# Binding an Acidic Edge Beside an Aromatic Patch

The target is a DUF2185 domain-containing protein from Gammaproteobacteria, and the binder is an 81-residue minibinder. The site poses a mixed chemical problem. One edge is crowded with acidic side chains, which call for positive charge. Beside it lies a patch of aromatic and aliphatic residues, which calls for nonpolar surface, and a lone arginine near the patch calls for negative charge. A binder must satisfy all three without placing like charges together or burying polar groups unpaired.

Both the structures and the changes in binding described here were computed by modelling, not measured at the bench.

Target sequence: MNKNVFDISEDTVVVTSTYIVKEKMPILYVMHEFDEVEGVIWQFHSGNNDYETDKILLVSLKNILNIDTTISDVSNLPVGFIARRKFIGDEWVFCQE

Starting binder sequence: MTYEEKIKIAKSLREILEILLEEGDGDDKAVKATIRQIDRLLDKAENNRPIDPEYYMIKIARLKLRIKKLQKRFGVYIDIN

In silico complex, binder last:
Amino acid sequence: MNKNVFDISEDTVVVTSTYIVKEKMPILYVMHEFDEVEGVIWQFHSGNNDYETDKILLVSLKNILNIDTTISDVSNLPVGFIARRKFIGDEWVFCQE
Amino acid sequence: MTYEEKIKIAKSLREILEILLEEGDGDDKAVKATIRQIDRLLDKAENNRPIDPEYYMIKIARLKLRIKKLQKRFGVYIDIN
């Protein structure tokens, strides 16, 4: 069990893709956003410039933490920001969305 | 993706949402909020303001998914590409 440093429950639904879950691509792009319909959302993506609707998956934050514990370094990303890194273990660069 | 391509995609999604809004007699809150989201994206694209390309693509993909779900609720079946 990986420790949850995020301020939301590890059971919280988050957005990701089949590239992360099924194809095991690294998590290199993270969004922390407010959606007027769905509320505050975390998203974890591969950064591969391939974002098709049929690739979207909803999983728990726990699932993401089990895939890659280094995403914990992004936990302080403010709402309205994205974060990018070049490879697993690299520093996150925060940028307003 | 070019600004013209971004504008075209967002406008096509907005047209579908307007149909759904009419099906809900002009007051469905989720449809209205989704139109506002698209209008913000259009404002950025039409005014040549920078939009992170991956942010835009992810937002469009999620909006398409939401619109597909909204269509089912109203019994509307417009092809979303």

On the target, the acidic edge comprises Glu33, Asp35, Glu36 and Glu38. The patch includes Tyr29, Met31, Tyr51, Thr53 and Ile56, and the arginine is Arg84. In the starting model, the binder's helix 2 faced Glu36, its helix 3 crossed the patch, and Asp52, in the loop between them, reached Tyr29 and Arg84. This design was the first baseline. A mutant replaced the baseline only if it was predicted to bind better; otherwise all its changes were dropped.

## The Asp52 loop and its surroundings

In silico, the affinity of the D52S/M57I/K64D mutant declined relative to the baseline. Binder Asp52 had hydrogen-bonded to target Tyr29 and paired with Arg84; Ser52 made only slight contact with either. On helix 3, Ile57 kept Met57's packing on Tyr51 but lost Asn49, while Asp64 gained a hydrogen bond to Thr53. The loss of charge opposite Arg84 probably mattered, though the three changes were not separated.

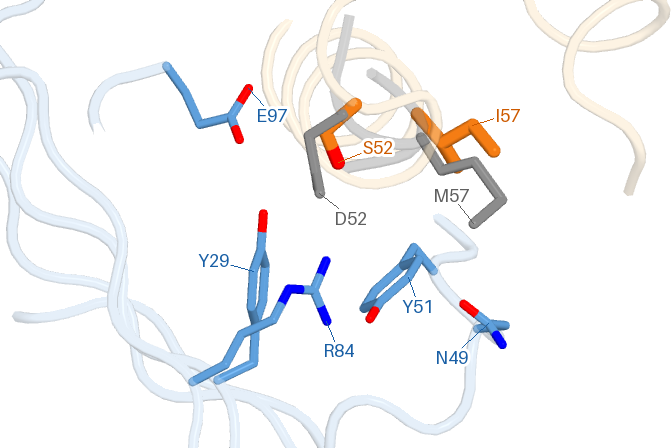
Close-up of D52S and M57I, with the old side chains in gray, the new ones in orange, and target residues Tyr29, Asn49, Tyr51, Arg84 and Glu97 in blue. Dashes in these pictures mark polar contacts in a single prediction; a bond that most other predictions lack is treated as absent in the text.

For T34I/R36Q/D52E against the target, the prediction was strongly unfavorable. Glu52 kept the salt bridge to target Arg84 and packed on Ile82, but lost the hydrogen bond to Tyr29. On helix 2, Gln36 lost Arg36's salt bridge to target Glu36, and residue 34 grazed Val37 before and after. Neutral glutamine cannot replace arginine's charge pairing, a likely part of the decline.

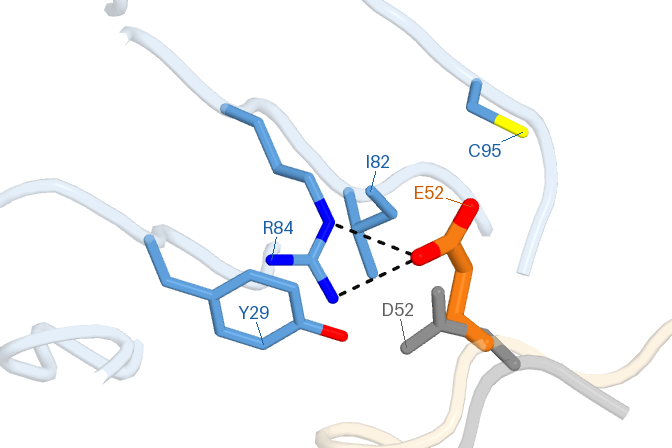
Close-up of D52E with target residues Tyr29, Ile82, Arg84 and Cys95.

Probably, R40S/K44E/D52Y/R66Q leaves the binder holding the target far less tightly. In the baseline, Arg40 paired with target Glu36, Arg66 paired with Asp35 and Glu38, and Asp52 served Tyr29 and Arg84; Lys44 lay near Glu97 with little contact. The mutant's interface could not be modelled reliably, so its new contacts are unknown. All four changes removed or reversed a charge that suited its surroundings, which may explain the result.

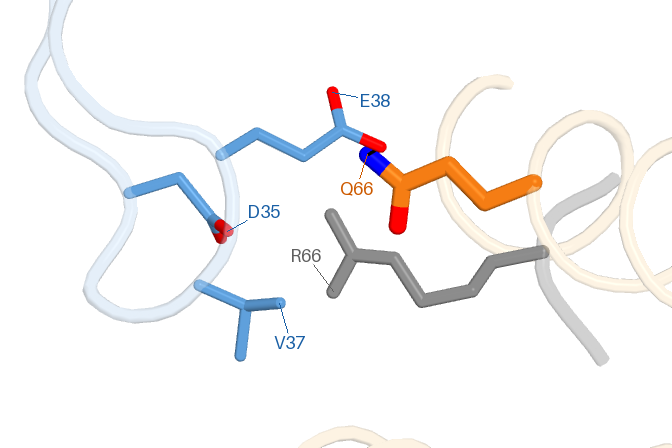
Close-up of R66Q with target residues Asp35, Val37 and Glu38.

## The face of helix 3

As long as M57Q/A61V/L65I is included, the binder is expected to outbind the baseline, and the mutant became the new one. Gln57 exchanged Met57's packing on target Asn49 for a hydrogen bond and still packed on Tyr51. Val61 packed on Tyr51, Glu52, Thr53 and Ile56, where Ala61 had made only a backbone hydrogen bond to Thr53. Ile65 kept leucine's packing on Thr53 and Ile56. The added nonpolar surface at 61 is a plausible contributor, but the changes were tested only together.

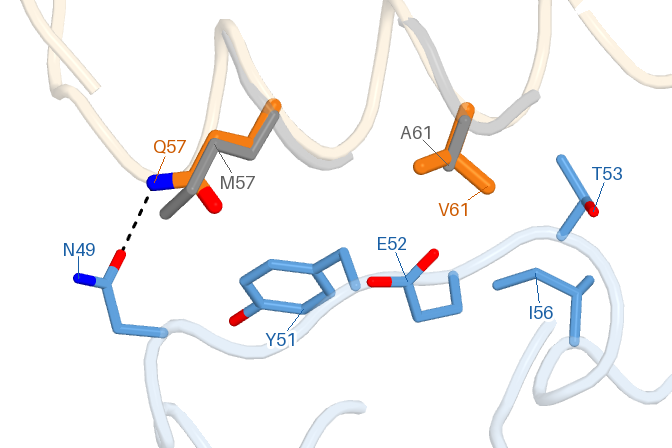
Close-up of A61V and M57Q with target residues Asn49, Tyr51, Glu52, Thr53 and Ile56.

Predicted affinity following Q37W/E54K/I65E, with the baseline as reference, decreases greatly. Glu54, at the start of helix 3, had paired with target Arg84, hydrogen-bonded to Tyr51 and to the backbone of Asn49, and packed on Tyr29 and Gly47. Gln37 had hydrogen-bonded to Asp35, and Ile65 had packed on Thr53 and Ile56. No dependable model of the altered contacts emerged. Lysine at 54 would set positive charge near Arg84, a likely source of repulsion.

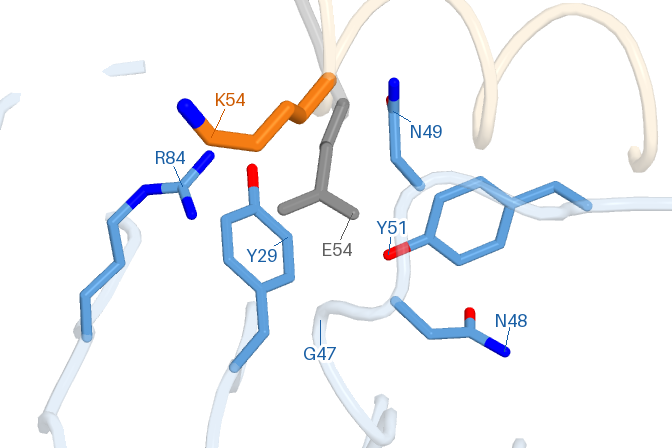
Close-up of E54K, laid onto the earlier design's pose, with target residues Tyr29, Gly47, Asn48, Asn49, Tyr51 and Arg84.

Modelled in complex with the target, the A33V/Q37K/Q57R/I58R mutant is seemingly a much weaker binder. Ile58 had sat on the patch formed by target Tyr29, Met31, His45 and Tyr51; Gln57 had contacted Asn49 and Tyr51; and on helix 2, Ala33 and Gln37 had met Glu36 and Asp35. The new arrangement was too uncertain to read. A charged arginine at 58 probably suits that largely nonpolar patch poorly.

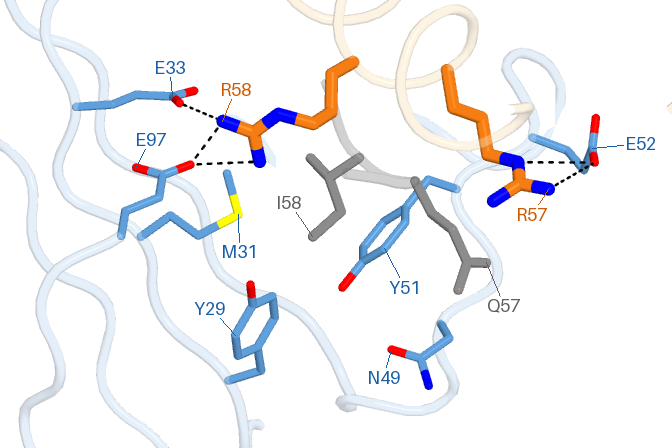
Close-up of I58R and Q57R with target residues Tyr29, Met31, Glu33, Asn49, Tyr51, Glu52 and Glu97.

In silico, the affinity of the I58Q/K59R/R66I mutant fell far below the baseline's. Ile58 again gave up its place on the patch, this time to an uncharged polar residue. Lys59 had paired with target Glu33, and Arg66 with Asp35 and Glu38. The predicted interface was again unreliable, but isoleucine at 66 cannot form the charge pairs arginine had made, which may have contributed.

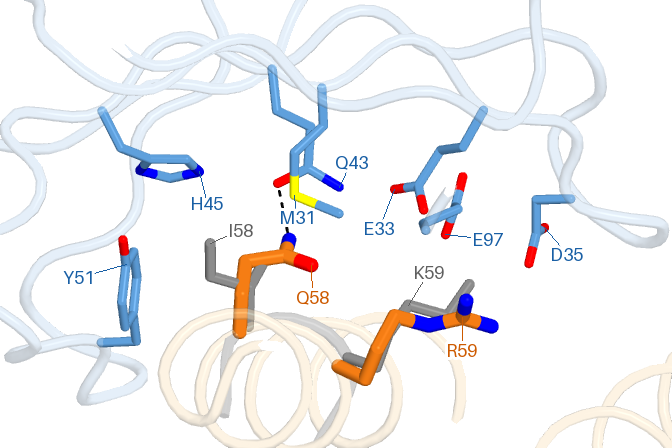
Close-up of I58Q and K59R with target residues Met31, Glu33, Asp35, Gln43, His45, Tyr51 and Glu97.

R62K/K64R/K68N against the target was likewise strongly unfavorable by prediction. Arg62 had packed on target Val15 and paired with Glu38; Lys62 paired with Glu33 and Asp35 instead and lost Val15. Residue 64 packed on Thr53 either way, and Asn68 lost Lys68's slight touch there. Charge was preserved at 62 and 64, so these contacts do not readily explain so large a drop.

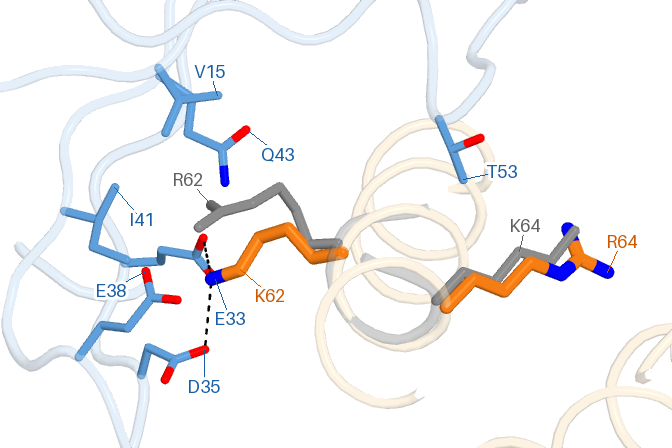
Close-up of R62K and K64R with target residues Val15, Glu33, Asp35, Glu38, Ile41, Gln43 and Thr53.

## Helix 2 against the acidic loop

Probably, E15S/Q37M/L63F leaves the binder holding the target more tightly, and it became the new baseline. Residues 15 and 63 had no steady target contact before or after. On helix 2, Met37 packed on target Asp35 and Glu36 in place of Gln37's hydrogen bond to Asp35. Methionine's larger nonpolar surface may help here, although Q37M was not tested alone.

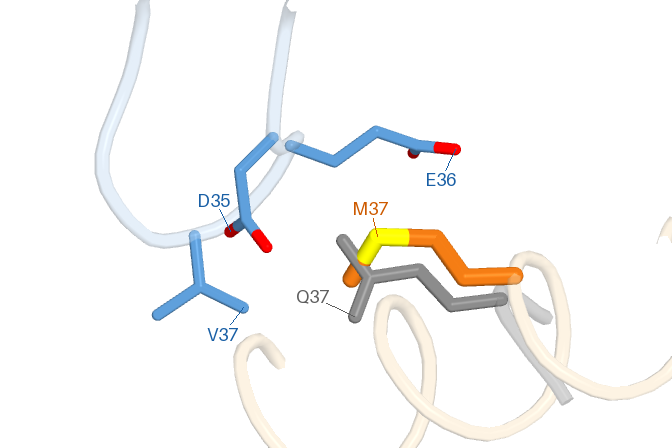
Close-up of Q37M with target residues Asp35, Glu36 and Val37.

As long as A30V/P53S/K68E is included, the binder is expected to track the baseline closely, so the baseline stood. Val30, on helix 2, packed on target Val37 just as Ala30 had. Ser53 gained a hydrogen bond to Asn49, and residue 68 still only grazed Thr53. Elsewhere, Glu54 lost its salt bridge to Arg84 and Tyr55 its hydrogen bond to Glu97. These gains and losses may roughly cancel.

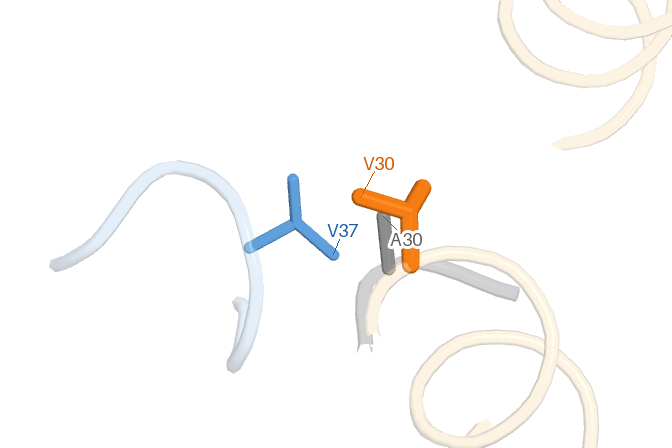
Close-up of A30V with target residue Val37.

## The loop and the basic side chains

Predicted affinity following D52F/I65Q/K68N, with the baseline as reference, decreases greatly. Phe52 packed on target Ile82, Arg84 and Cys95 but gave up Asp52's hydrogen bond to Tyr29 and salt bridge to Arg84. Gln65 kept Thr53 and lost Ile56, while Asn68 lost its slight contact with Thr53. Phenylalanine offers Arg84 no opposite charge, a plausible part of the cost.

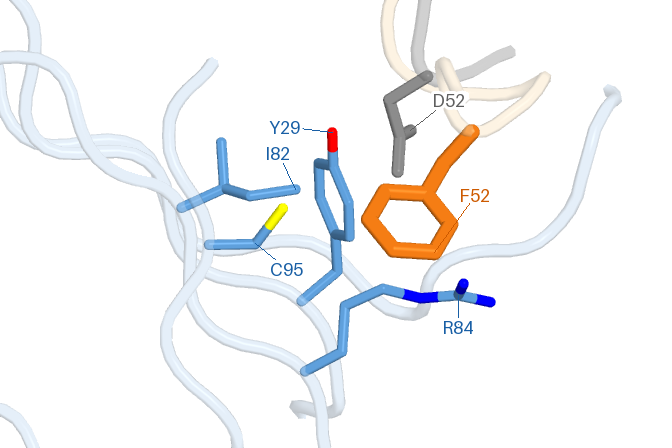
Close-up of D52F with target residues Tyr29, Ile82, Arg84 and Cys95.

Modelled with the target, A30M/K44N/R66K is seemingly a weaker binder. Met30 barely reached target Val37, on which Ala30 had packed. Asn44 lost Lys44's hydrogen bond to the backbone of Glu97. Lys66 kept Arg66's salt bridges to Asp35 and Glu38 but not its packing on Val37. Since the charge at 66 survived, the lost packing and the lost contact at Glu97 are likelier causes.

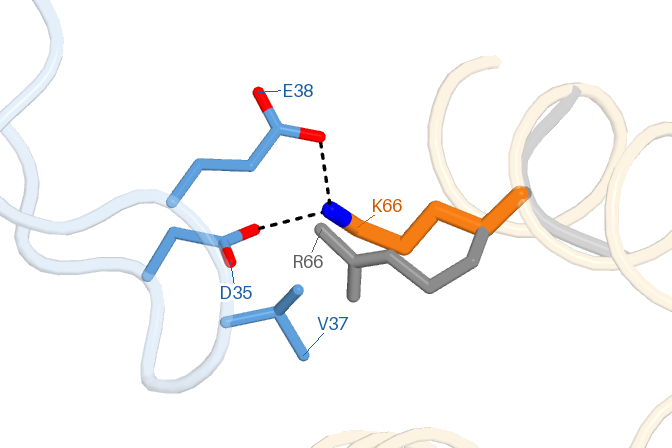
Close-up of R66K with target residues Asp35, Val37 and Glu38.

In silico, the affinity of the A33V/R40N/R62Q mutant declined relative to the baseline. Val33 packed on target Glu36, where Ala33 had touched it only lightly. Asn40 lost Arg40's salt bridge to the same glutamate, and Gln62 exchanged a salt bridge to Glu38 for a hydrogen bond to Gln43. The loss of positive charge beside the acidic edge probably contributed.

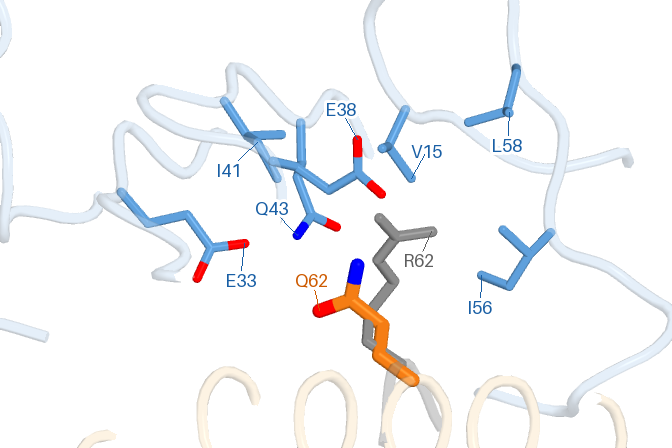
Close-up of R62Q with target residues Val15, Glu33, Glu38, Ile41, Gln43, Ile56 and Leu58.

M37E/D52I/K59R against the target was strongly unfavorable, again by prediction. Glu37 lay close to target Asp35 and Glu36, though it hydrogen-bonded to the backbone of Glu36. Ile52 packed on Ile82 and Glu97 but lost Asp52's contacts with Tyr29 and Arg84. Arg59 kept Lys59's salt bridge to Glu33. Like charges crowded around 37 probably weakened binding.

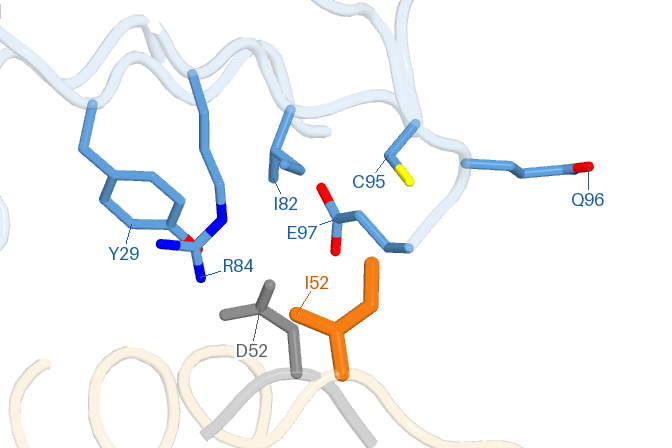
Close-up of D52I with target residues Tyr29, Ile82, Arg84, Cys95, Gln96 and Glu97.

## Residue 62 and its neighbors

Probably, E4Q/E5D/R62M/D79P leaves the binder holding the target more tightly, and it became the new baseline. Residues 4, 5 and 79 had no steady target contact before or after. On helix 3, Met62 packed on target Val15 and Ile56, whereas Arg62 had paired with Glu38. Nonpolar methionine plausibly suits those two aliphatic side chains, though its share of the gain was not isolated.

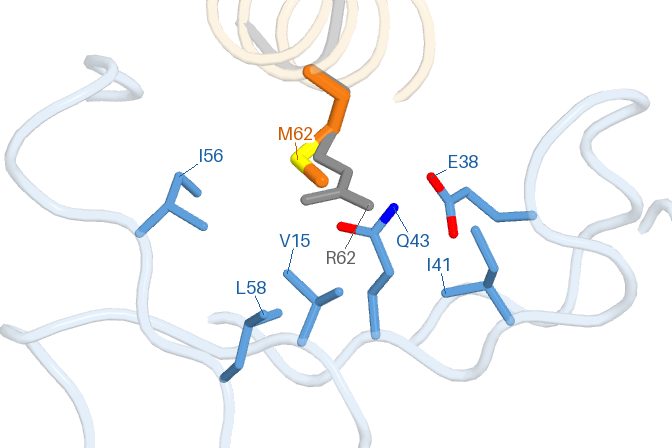
Close-up of R62M with target residues Val15, Glu38, Ile41, Gln43, Ile56 and Leu58.

As long as M1P/D27K/A30V is included, the binder is expected to perform about as well as the baseline, which was kept. Residues 1 and 27 made no steady target contact in either model, and Val30 packed on target Val37 as alanine had. Elsewhere, Lys68 gained a hydrogen bond to Thr53 while Glu54 lost one to the backbone of Asn49. With so little altered at the interface, a level result is unsurprising.

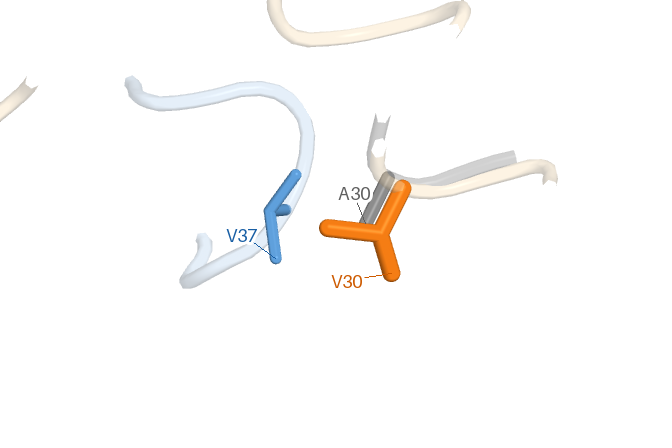
Close-up of A30V with target residue Val37.

Predicted affinity following R40M/Y55Q/I58W/I65A, with the baseline as reference, decreases greatly. Met40 lost the salt bridge to target Glu36. Gln55 kept Tyr55's backbone hydrogen bond to Tyr29 but lost its packing on Met31 and its hydrogen bond to Glu97. Trp58 still covered the patch and added Ile56, while Ala65 barely touched Thr53 and Ile56. The shrunken nonpolar contact at 65 is one likely cause among several.

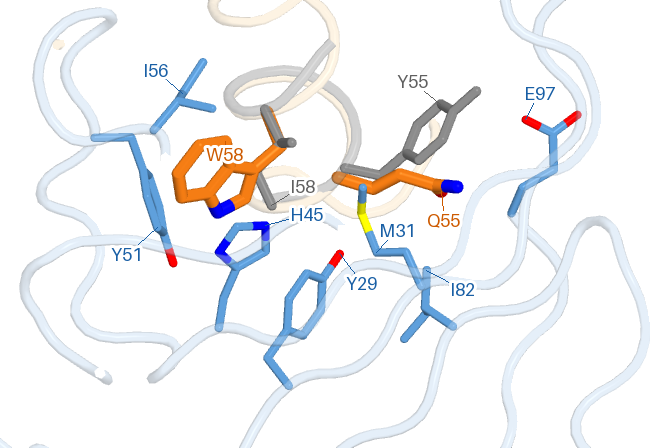
Close-up of I58W and Y55Q with target residues Tyr29, Met31, His45, Tyr51, Ile56, Ile82 and Glu97.

## The whole interface

The best design overall was therefore the E4Q/E5D/R62M/D79P mutant, which also carried M57Q/A61V/L65I and E15S/Q37M/L63F. Its predicted binding was far better than the starting design's, and its interface was modelled with confidence.

Best binder sequence: MTYQDKIKIAKSLRSILEILLEEGDGDDKAVKATIRMIDRLLDKAENNRPIDPEYYQIKIVMFKIRIKKLQKRFGVYIPIN

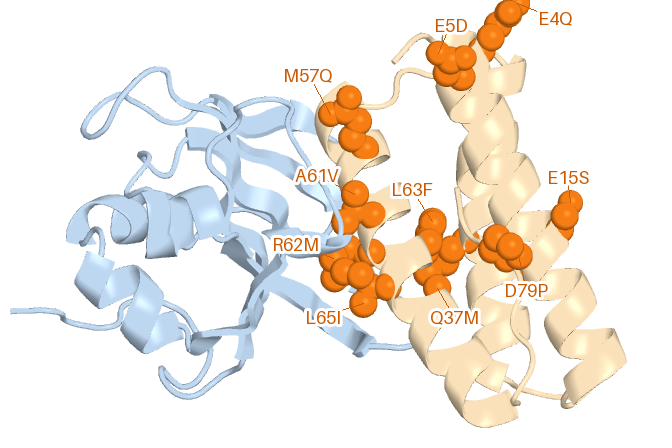
The whole final complex, with the target in pale blue, the binder in pale orange, and the side chains that differ from the start shown as orange spheres.

## What this target wants from a binder

The predictions favor an acidic residue at binder position 52, specifically aspartate, which meets both Tyr29 and Arg84 of the target. Serine, glutamate, tyrosine, phenylalanine and isoleucine all appeared there in weaker mutants, always with other changes. Glu54 serves the same arginine and also reaches Tyr51 and Asn49; its one replacement, lysine, came in a much weaker mutant.

Along helix 3, the predictions favor nonpolar side chains facing the patch: isoleucine at 58 and 65, and valine at 61. Polar or charged residues at 58 and 65 accompanied large losses, as did tryptophan at 58 and alanine at 65, so both size and polarity may matter. Tyr55 is also worth keeping, on the evidence of one combined mutant. Glutamine at 57 and methionine at 62 came with gains. At 62, lysine and glutamine came with losses, so positive charge is not needed at every position near the acidic edge.

Elsewhere along that edge, positive charge does look useful. Arg36 and Arg40 pair with target Glu36, Lys59 with Glu33, and Arg66 with Asp35, and every mutant that neutralized one of them was predicted to be weaker. Keeping the charge was not sufficient, however, since K59R and R66K also sat in weaker mutants. At 37, methionine is favored over the glutamine it replaced, while glutamate, lysine and tryptophan all came in much weaker company. Position 30 tolerates alanine or valine, but methionine there came with a loss.

The things to avoid are acidic side chains facing the acidic edge, positive charge facing Arg84, and polar groups set against the nonpolar patch. Because the changes were made in groups, each of these preferences remains an inference until single changes are tested and binding is measured.